Designing a nanobody against an anti-sigma factor antagonist

An arginine stands on a helix of the target, an anti-sigma factor antagonist from an Acidobacteriota bacterium. It shares the binding site with a pair of asparagines and a nonpolar patch of leucine, methionine and valine.

Target sequence: MEVIKEKRTDLTFLYLKGRLDAENAKSLEENLLKLIDEGARQMIVDCSKIDFINNAGLRVLLSVAKRLTKLDGRLALHSPSPIAKQIFDSSGFGMVARIYDTREEAAANVAHSGLLSSADNLQKILKNDN

Starting nanobody sequence: QVQLVESGGGLVQAGGSLRLSCAASRSVLRIFLMGWYRQAPGKQRELVADITGAGSTQYADSVKGRFTIARDNAKNTAYLQMNSLKPEDTAVYYCNAMVGKGGIEDLWGQGTQVTVSS

Here is the predicted structure of the unmutated complex.
């Protein structure tokens, strides 16, 4: 399981690669909660490289979403692999973390909900795709 | 305050069966994940089984083929059917539910004792 972080302004972009299962769930949770402890509040997770996820992986994402909600932050996901989409749909996870088709959609929606000037923030977020 | 109501458990001879149940308050908007953990004396708490709202299940290797988890969504209740019980299944079983009500709540039951005699 691999976590790759990219931070631009107040947005934290993450990539999750590999398996989210019982063997790595605790380590993954600790890494993600550490990012929150270090100041991450608006977390946008690329799910396109998740090879496998089960209920243990789902529990980690629920715990992260819970911590962020308590801190007035937000968890958003995008580009779910077919296996990730299946477990998100089966749990109703979209109720607590919006799931977008693309990074651009996720970034735009997170910026809109968290800022007074959505136009300025959207321009900054889209520059991260360069 | 959302609470979990647990029932079932008790003493049973090896090879026997028990059924645990766990109900979340009807005031929850969504149950994302619900299931059981267990803790034997001197051991760390371990996952036994859990289930998502649409029925996607997970089991510990030690209970596969013997335990079955199921849900009744109308009652916000999960059931753990435990068959072919062994003395090593002896533990306190804790219901856990991750639910939505205004926010995400990670709820734990008070625990129910399961004792399997040889």
């Amino acid at each position: 399981m691999e976590v790759i972080k990219e931070k631009r302004t107040d947005l934290t972009f993450l990539y999750l690669k590999g398996r989210l299962d019982a063997e790595n769930a605790k380590s993954l949770e600790e890494n993600l909660l550490k990012l929150i402890d270090e100041g991450a509040r608006q977390m946008i997770v690329d799910c396109s490289k998740i090879d496998f996820i089960n209920n243990a992986g789902l529990r980690v994402l629920l715990s992260v979403a819970k911590r962020l909600t308590k801190l007035d932050g937000r968890l958003a996901l995008h580009s779910p692999s077919p296996i990730a989409k299946q477990i998100f749909d089966s749990s109703g996870f979209g109720m607590v973390a919006r799931i977008y088709d693309t990074r651009e959609e996720a970034a735009a929606n997170v910026a809109h909900s968290g800022l007074l000037s959505s136009a300025d923030n959207l321009q900054k977020i889209l520059k991260n795709d360069n | 305050q959302v609470q979990l109501v647990e029932s079932g458990g008790g003493l049973v001879q090896a090879g026997g069966s028990l059924r645990l149940s766990c109900a979340a308050s009807r005031s929850v908007l969504r149950i994302f994940l619900m299931g059981w953990y267990r803790q034997a004396p001197g051991k760390q708490r371990e996952l036994v089984a859990d289930i998502t709202g649409a029925g996607s299940t997970q089991y510990a290797d030690s209970v596969k083929g013997r335990f079955t988890i199921a849900r009744d969504n109308a009652k916000n209740t999960a059931y753990l059917q435990m068959n072919s019980l062994k003395p090593e299944d002896t533990a306190v079983y804790y219901c856990n539910a991750m639910v939505g009500k205004g926010g995400i709540e990670d709820l734990w039951g008070q625990g129910t004792q399961v004792t399997v005699s040889s």

All structures and effects here are computed rather than measured, by modelling each complex and comparing the interfaces. Numbering runs sequentially along each chain and follows no antibody scheme. Mutations are always made in the binder, on the working design, which is the best one so far.

What happens with D to G at position 50 and G to M at position 53, both in CDR2?

Prediction: Binding is much weaker, and the model cannot place the binder reliably. Before, D50 hydrogen bonds to target N55, while G53 has no steady contact. Glycine has no side chain to make that bond, a plausible cause, though the bulk added at 53 may also matter.

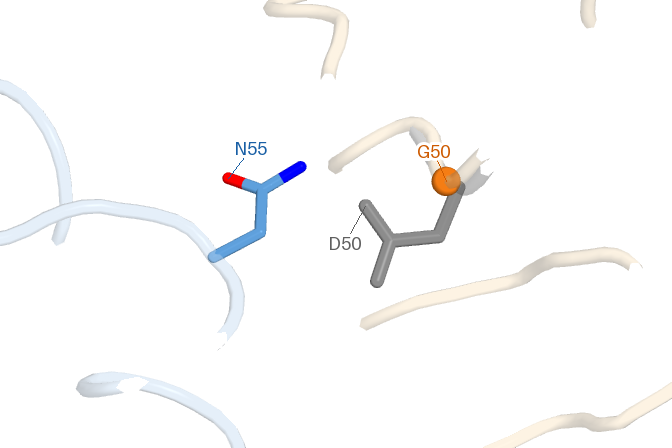
D to G at position 50 near target N55, laid onto the earlier pose, with the old side chain gray, the new residue orange and the target blue. Throughout, dashed lines are the polar contacts of just the one model drawn; the description keeps to bonds found in a majority of the models.

What does Q to E at position 58 do in CDR2?

Prediction: The effect is positive, and E58 enters the working design. Q58 hydrogen bonds to target N54 and touches N55, whereas E58 rests against both without that bond. The shape is similar and the charge is now negative, but the contacts do not explain the gain.

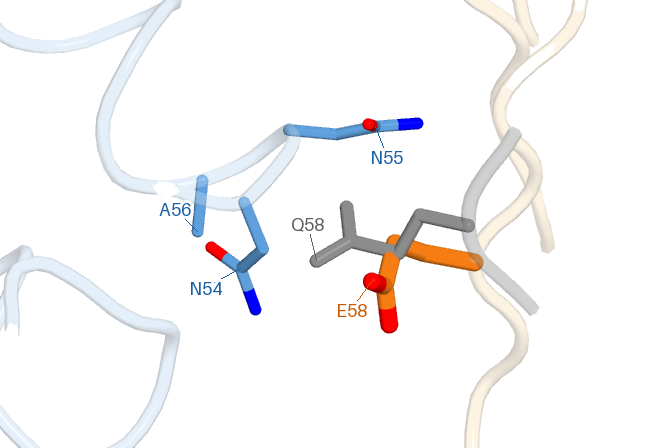
Q to E at position 58, beside target N54, N55 and A56.

How does a design fare with R to S at position 30, F to Y at position 32 and G to F at position 100?

Prediction: The calculation disfavors it. In CDR1, R30 lies against target G92 and M95, but the short serine only grazes M95. Y32 keeps target L62 and V96 and loses M95. In CDR3, F100 gains contact with target M95 and V96, so the CDR1 losses may outweigh this new packing.

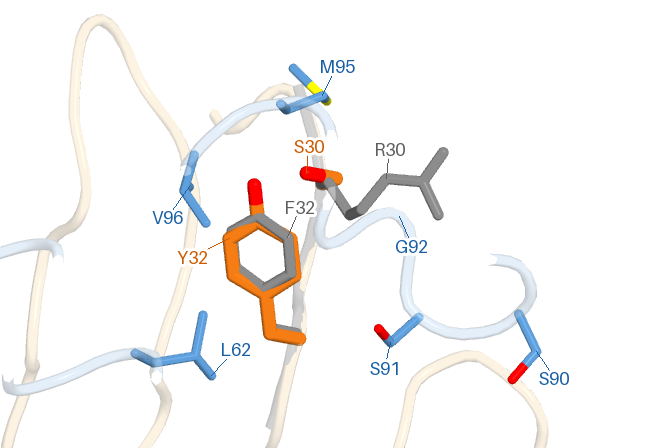
F to Y at position 32 and R to S at position 30, with target L62, G92, M95 and V96.

What follows from T to I at position 57 with E to R at position 58?

Prediction: The effect is strongly negative, with no dependable binding pose. T57 only brushes target N55, while E58 sits against target N54 and N55. Reversing the charge at 58 may be unwelcome near target R59, although the two mutations are not separated.

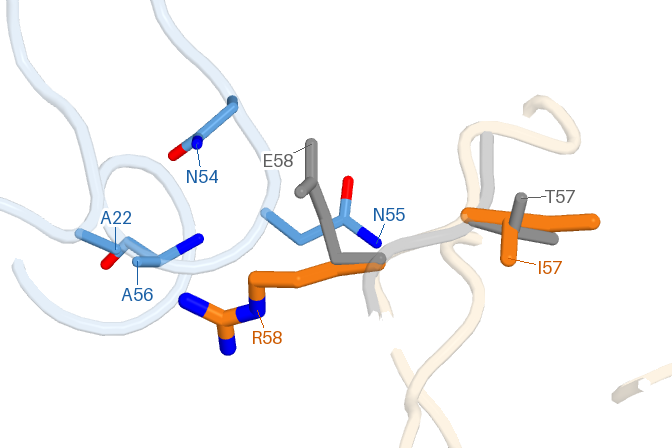
E to R at position 58 and T to I at position 57, laid onto the earlier pose near target N54 and N55.

What about M to S at position 98 and G to M at position 100, in CDR3?

Prediction: The pair is expected to weaken binding. M98 lies against target R59 and L62, whereas serine hardly reaches L62. M100 meets target M95 and V96, and binder F32 gains contacts, but binder L29 loses M95 and both L33 and S56 lose interactions with target N55. Position 98 may need a large side chain.

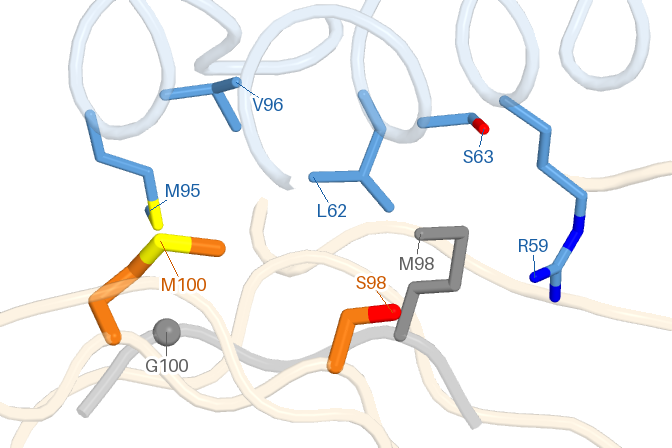
M to S at position 98 and G to M at position 100, with target R59, L62, M95 and V96.

What comes of E to A at position 58, G to S at position 100 and D to G at position 106?

Prediction: The calculation strongly disfavors this design and finds no reliable pose. The mutations remove the acid resting on target N54 and N55, along with the CDR3 acid that forms a salt bridge with target R59. G100 has little contact to lose. Either acid, or their combined charge, may matter.

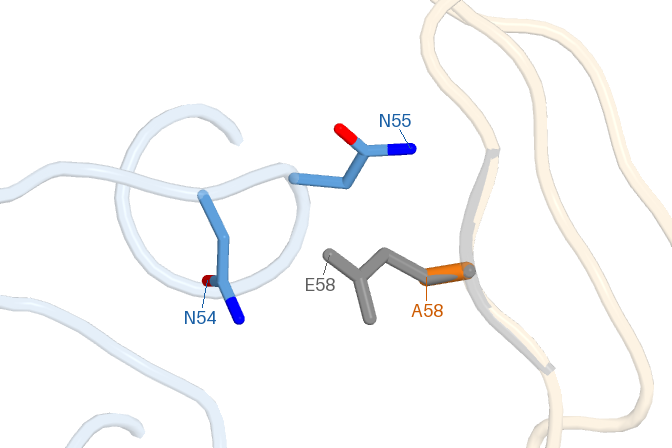
E to A at position 58, laid onto the earlier pose beside target N54 and N55.

How does the binder respond to L to W at position 29, S to Q at position 56 and T to D at position 57?

Prediction: Binding is about the same, and the working design stays. W29 covers target M95 as leucine does. Q56 loses the serine's side-chain hydrogen bond to target N55 but keeps the backbone one, and position 57 remains peripheral. Binder E58 gains a bond to the N55 backbone while binder F32 loses M95, so the changes may cancel.

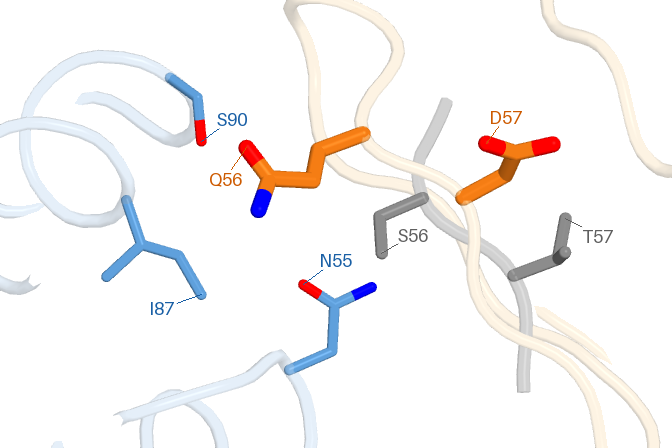
S to Q at position 56 and T to D at position 57, with target N55, I87 and S90.

What is the effect of I to R at position 104?

Prediction: Modelled binding is far weaker, and the pose becomes uncertain. I104, in CDR3, nestles against target L62, A65, K66 and V96. Arginine probably suits this spot poorly because it puts a positive charge among nonpolar side chains and beside a lysine.

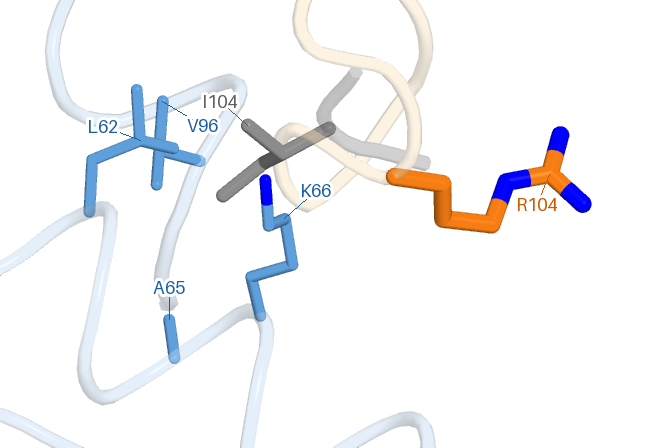
I to R at position 104, with target L62, A65, K66 and V96.

And F to D at position 32?

Prediction: The effect is strongly negative, and no trustworthy pose emerges. The F32 ring covers target L62, M95 and V96. Aspartate is smaller and costly to remove from water, so it is unlikely to replace the ring on this hydrophobic patch.

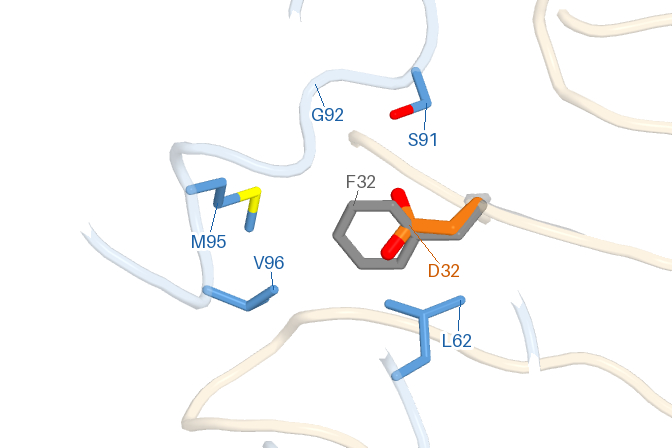
F to D at position 32, laid onto the earlier pose near target L62, M95 and V96.

What happens with L to D at position 29 and D to S at position 106?

Prediction: These mutations are expected to weaken binding greatly. D29 still meets target M95, but sets a charge against a nonpolar side chain. S106 loses the salt bridge to target R59 and only skims K66, although binder D50 now pairs with R59. Either mutation could account for the drop.

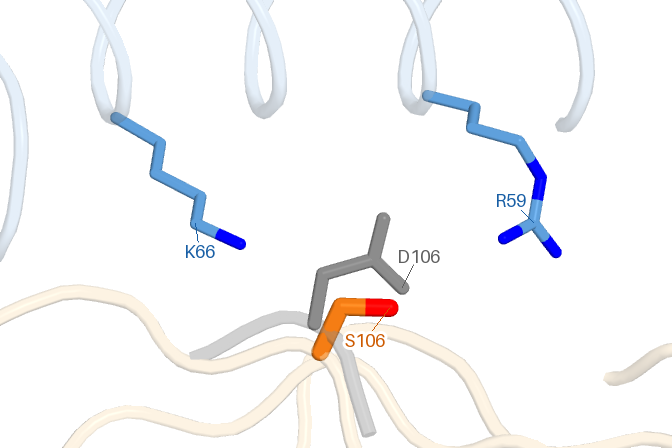
D to S at position 106, with target R59 and K66.

What do T to S at position 52 and M to W at position 98 do together?

Prediction: The calculation favors them, and both join the working design. W98 keeps the methionine's contacts with target R59 and L62 and extends along the helix to S63 and K66. Position 52 has only glancing contact before and after, so the broad indole ring is the likelier cause, though it is not tested alone. Binder L33 also gains target L58. The gain comes despite the loss of the bonds from binder N96 and D106 to R59, and from the S56 side chain to target N55.

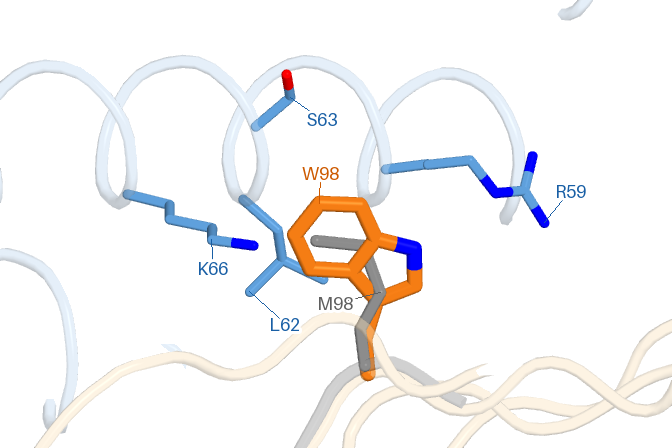
M to W at position 98, with target R59, L62, S63 and K66.

What does D to E at position 106 do?

Prediction: Binding is essentially unchanged, and the mutation is not kept. In this working design, either acid only brushes target K66, so the extra length seems to offer nothing.

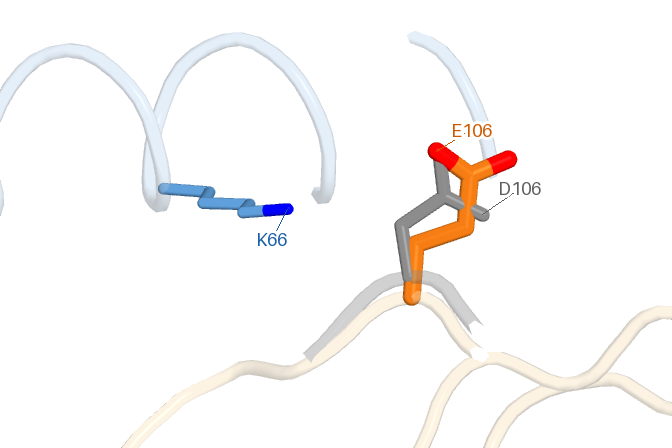
D to E at position 106, near target K66.

How does a design fare with F to L at position 32, D to Y at position 50 and S to T at position 52?

Prediction: It is strongly disfavored, with no settled pose. D50 both hydrogen bonds to target N55 and pairs with target R59, a role that bulky, neutral tyrosine is unlikely to fill. Leucine also offers target L62, M95 and V96 less surface than F32 does. Position 52 simply returns to its starting residue.

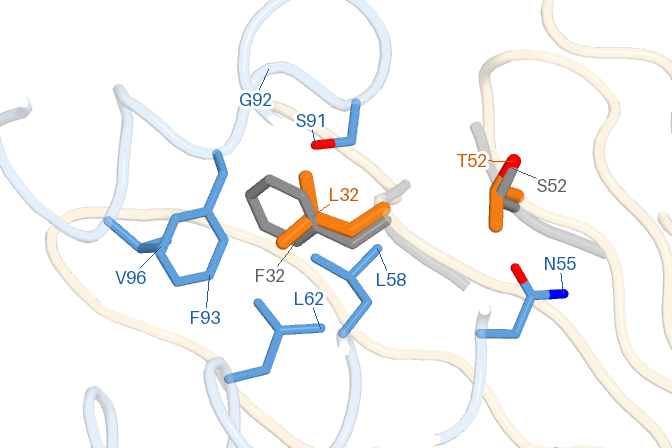
F to L at position 32 and S to T at position 52, laid onto the earlier pose near target N55, L62 and V96.

What about G to L at position 100, K to D at position 101 and D to E at position 106?

Prediction: Computed binding is stronger, and all three are carried forward. L100 rests on target M95 and V96, where glycine hardly reaches. Binder R30 trades its contact with target G92 for a hydrogen bond to the S91 backbone, while binder F32 and L33 lose target M95 and L62, respectively. Position 101 has no steady contact, and E106 alone is neutral. Leucine is therefore the likeliest contributor, although the charge reversal at 101 could help.

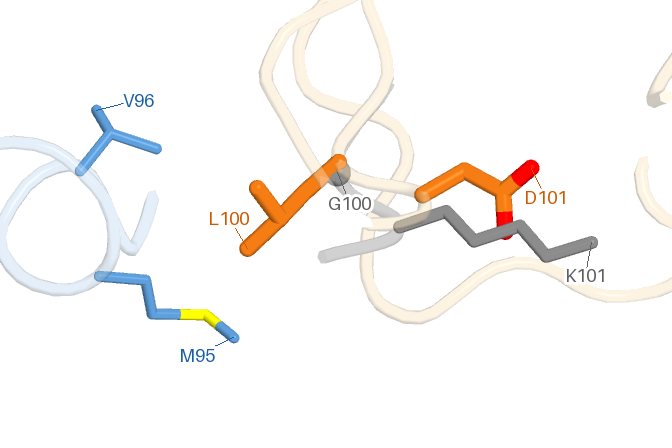
G to L at position 100 and K to D at position 101, with target M95 and V96.

What follows from R to L at position 30, F to L at position 32 and E to F at position 106?

Prediction: The effect is large and negative. L30 touches target G92 but cannot reproduce the arginine's hydrogen bonds to the backbone of target S90 and S91. L32 keeps target L62 and V96 and adds F93, F106 has no steady contact, and binder L100 loses V96. Binder E58 gains bonds to the target asparagines, apparently too little to compensate.

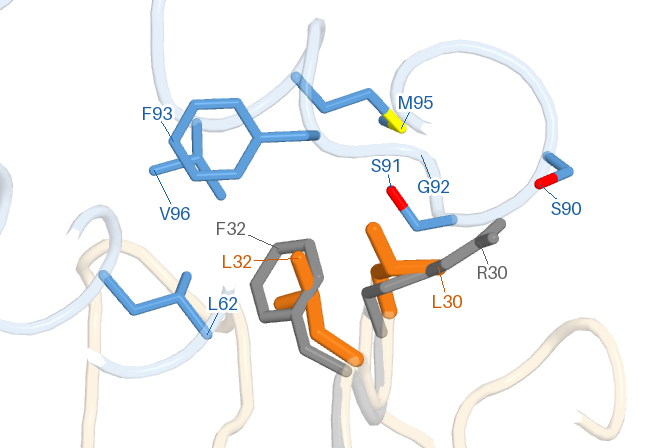
F to L at position 32 and R to L at position 30, with target L62, S90, S91, G92, F93 and V96.

How does the binder respond to R to Y at position 30 and L to D at position 33?

Prediction: Binding is much weaker in the model. Y30 keeps the bond to the target S91 backbone and the contact with M95, but loses the bond to S90. L33 lies against target N55, L58 and R59, whereas D33 keeps only R59 and forms a salt bridge with it. The new charge pair seems not to repay what the two positions lose.

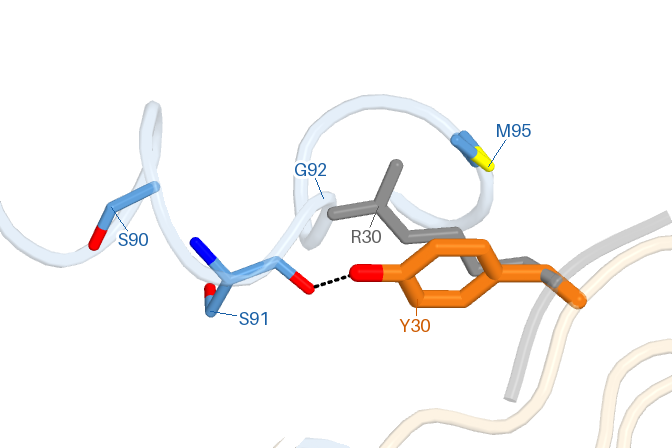
R to Y at position 30, with target S90, S91, G92 and M95.

What comes of L to I at position 29, D to Y at position 50 and I to E at position 104?

Prediction: The calculation heavily disfavors the combination and cannot position the binder with confidence. The change at 29, against target M95, is conservative. The likelier causes are the loss of D50's bonds to target N55 and R59, and a charge where I104 meets target A65, K66 and V96.

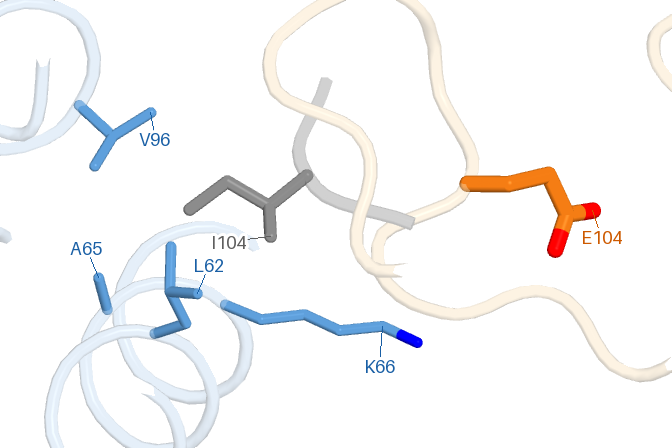
I to E at position 104, laid onto the earlier pose near target L62, A65, K66 and V96.

The best design overall carries T to S at position 52, Q to E at position 58, M to W at position 98, G to L at position 100, K to D at position 101 and D to E at position 106. Its predicted binding is far stronger than that of the starting nanobody, and its interface is modelled with confidence.

Final sequence: QVQLVESGGGLVQAGGSLRLSCAASRSVLRIFLMGWYRQAPGKQRELVADISGAGSTEYADSVKGRFTIARDNAKNTAYLQMNSLKPEDTAVYYCNAWVLDGGIEELWGQGTQVTVSS

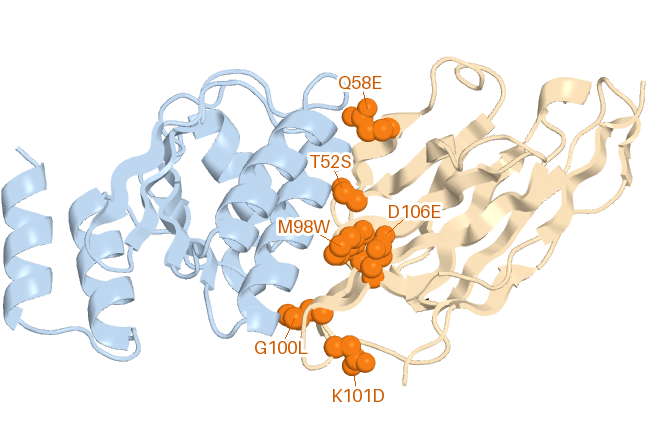
The final complex, with the target pale blue, the binder pale orange and the side chains that differ from the start as orange spheres.

The predictions favor a binder that covers target L62, M95 and V96 with hydrophobic side chains. The clearest evidence is for F32 and I104, where a single charged replacement is strongly disfavored. Combined mutations also point to a large aromatic residue at 98, leucine at 33 and a nonpolar residue at 29. Leucine at 100 accompanies a gain, but phenylalanine and methionine reach the same patch in disfavored designs, so filling that space does not appear to offset losses elsewhere.

Around this core, the predictions favor aspartate at 50 facing target N55 and R59, glutamate at 58 beside target N54 and N55, and arginine at 30 reaching the backbone of target S90 and S91. Positions 56 and 57 appear more tolerant, and either acid serves at 106. The calculations argue against putting charges on the nonpolar patch, shrinking position 98, removing the interface acids, or giving up hydrophobic packing for a salt bridge.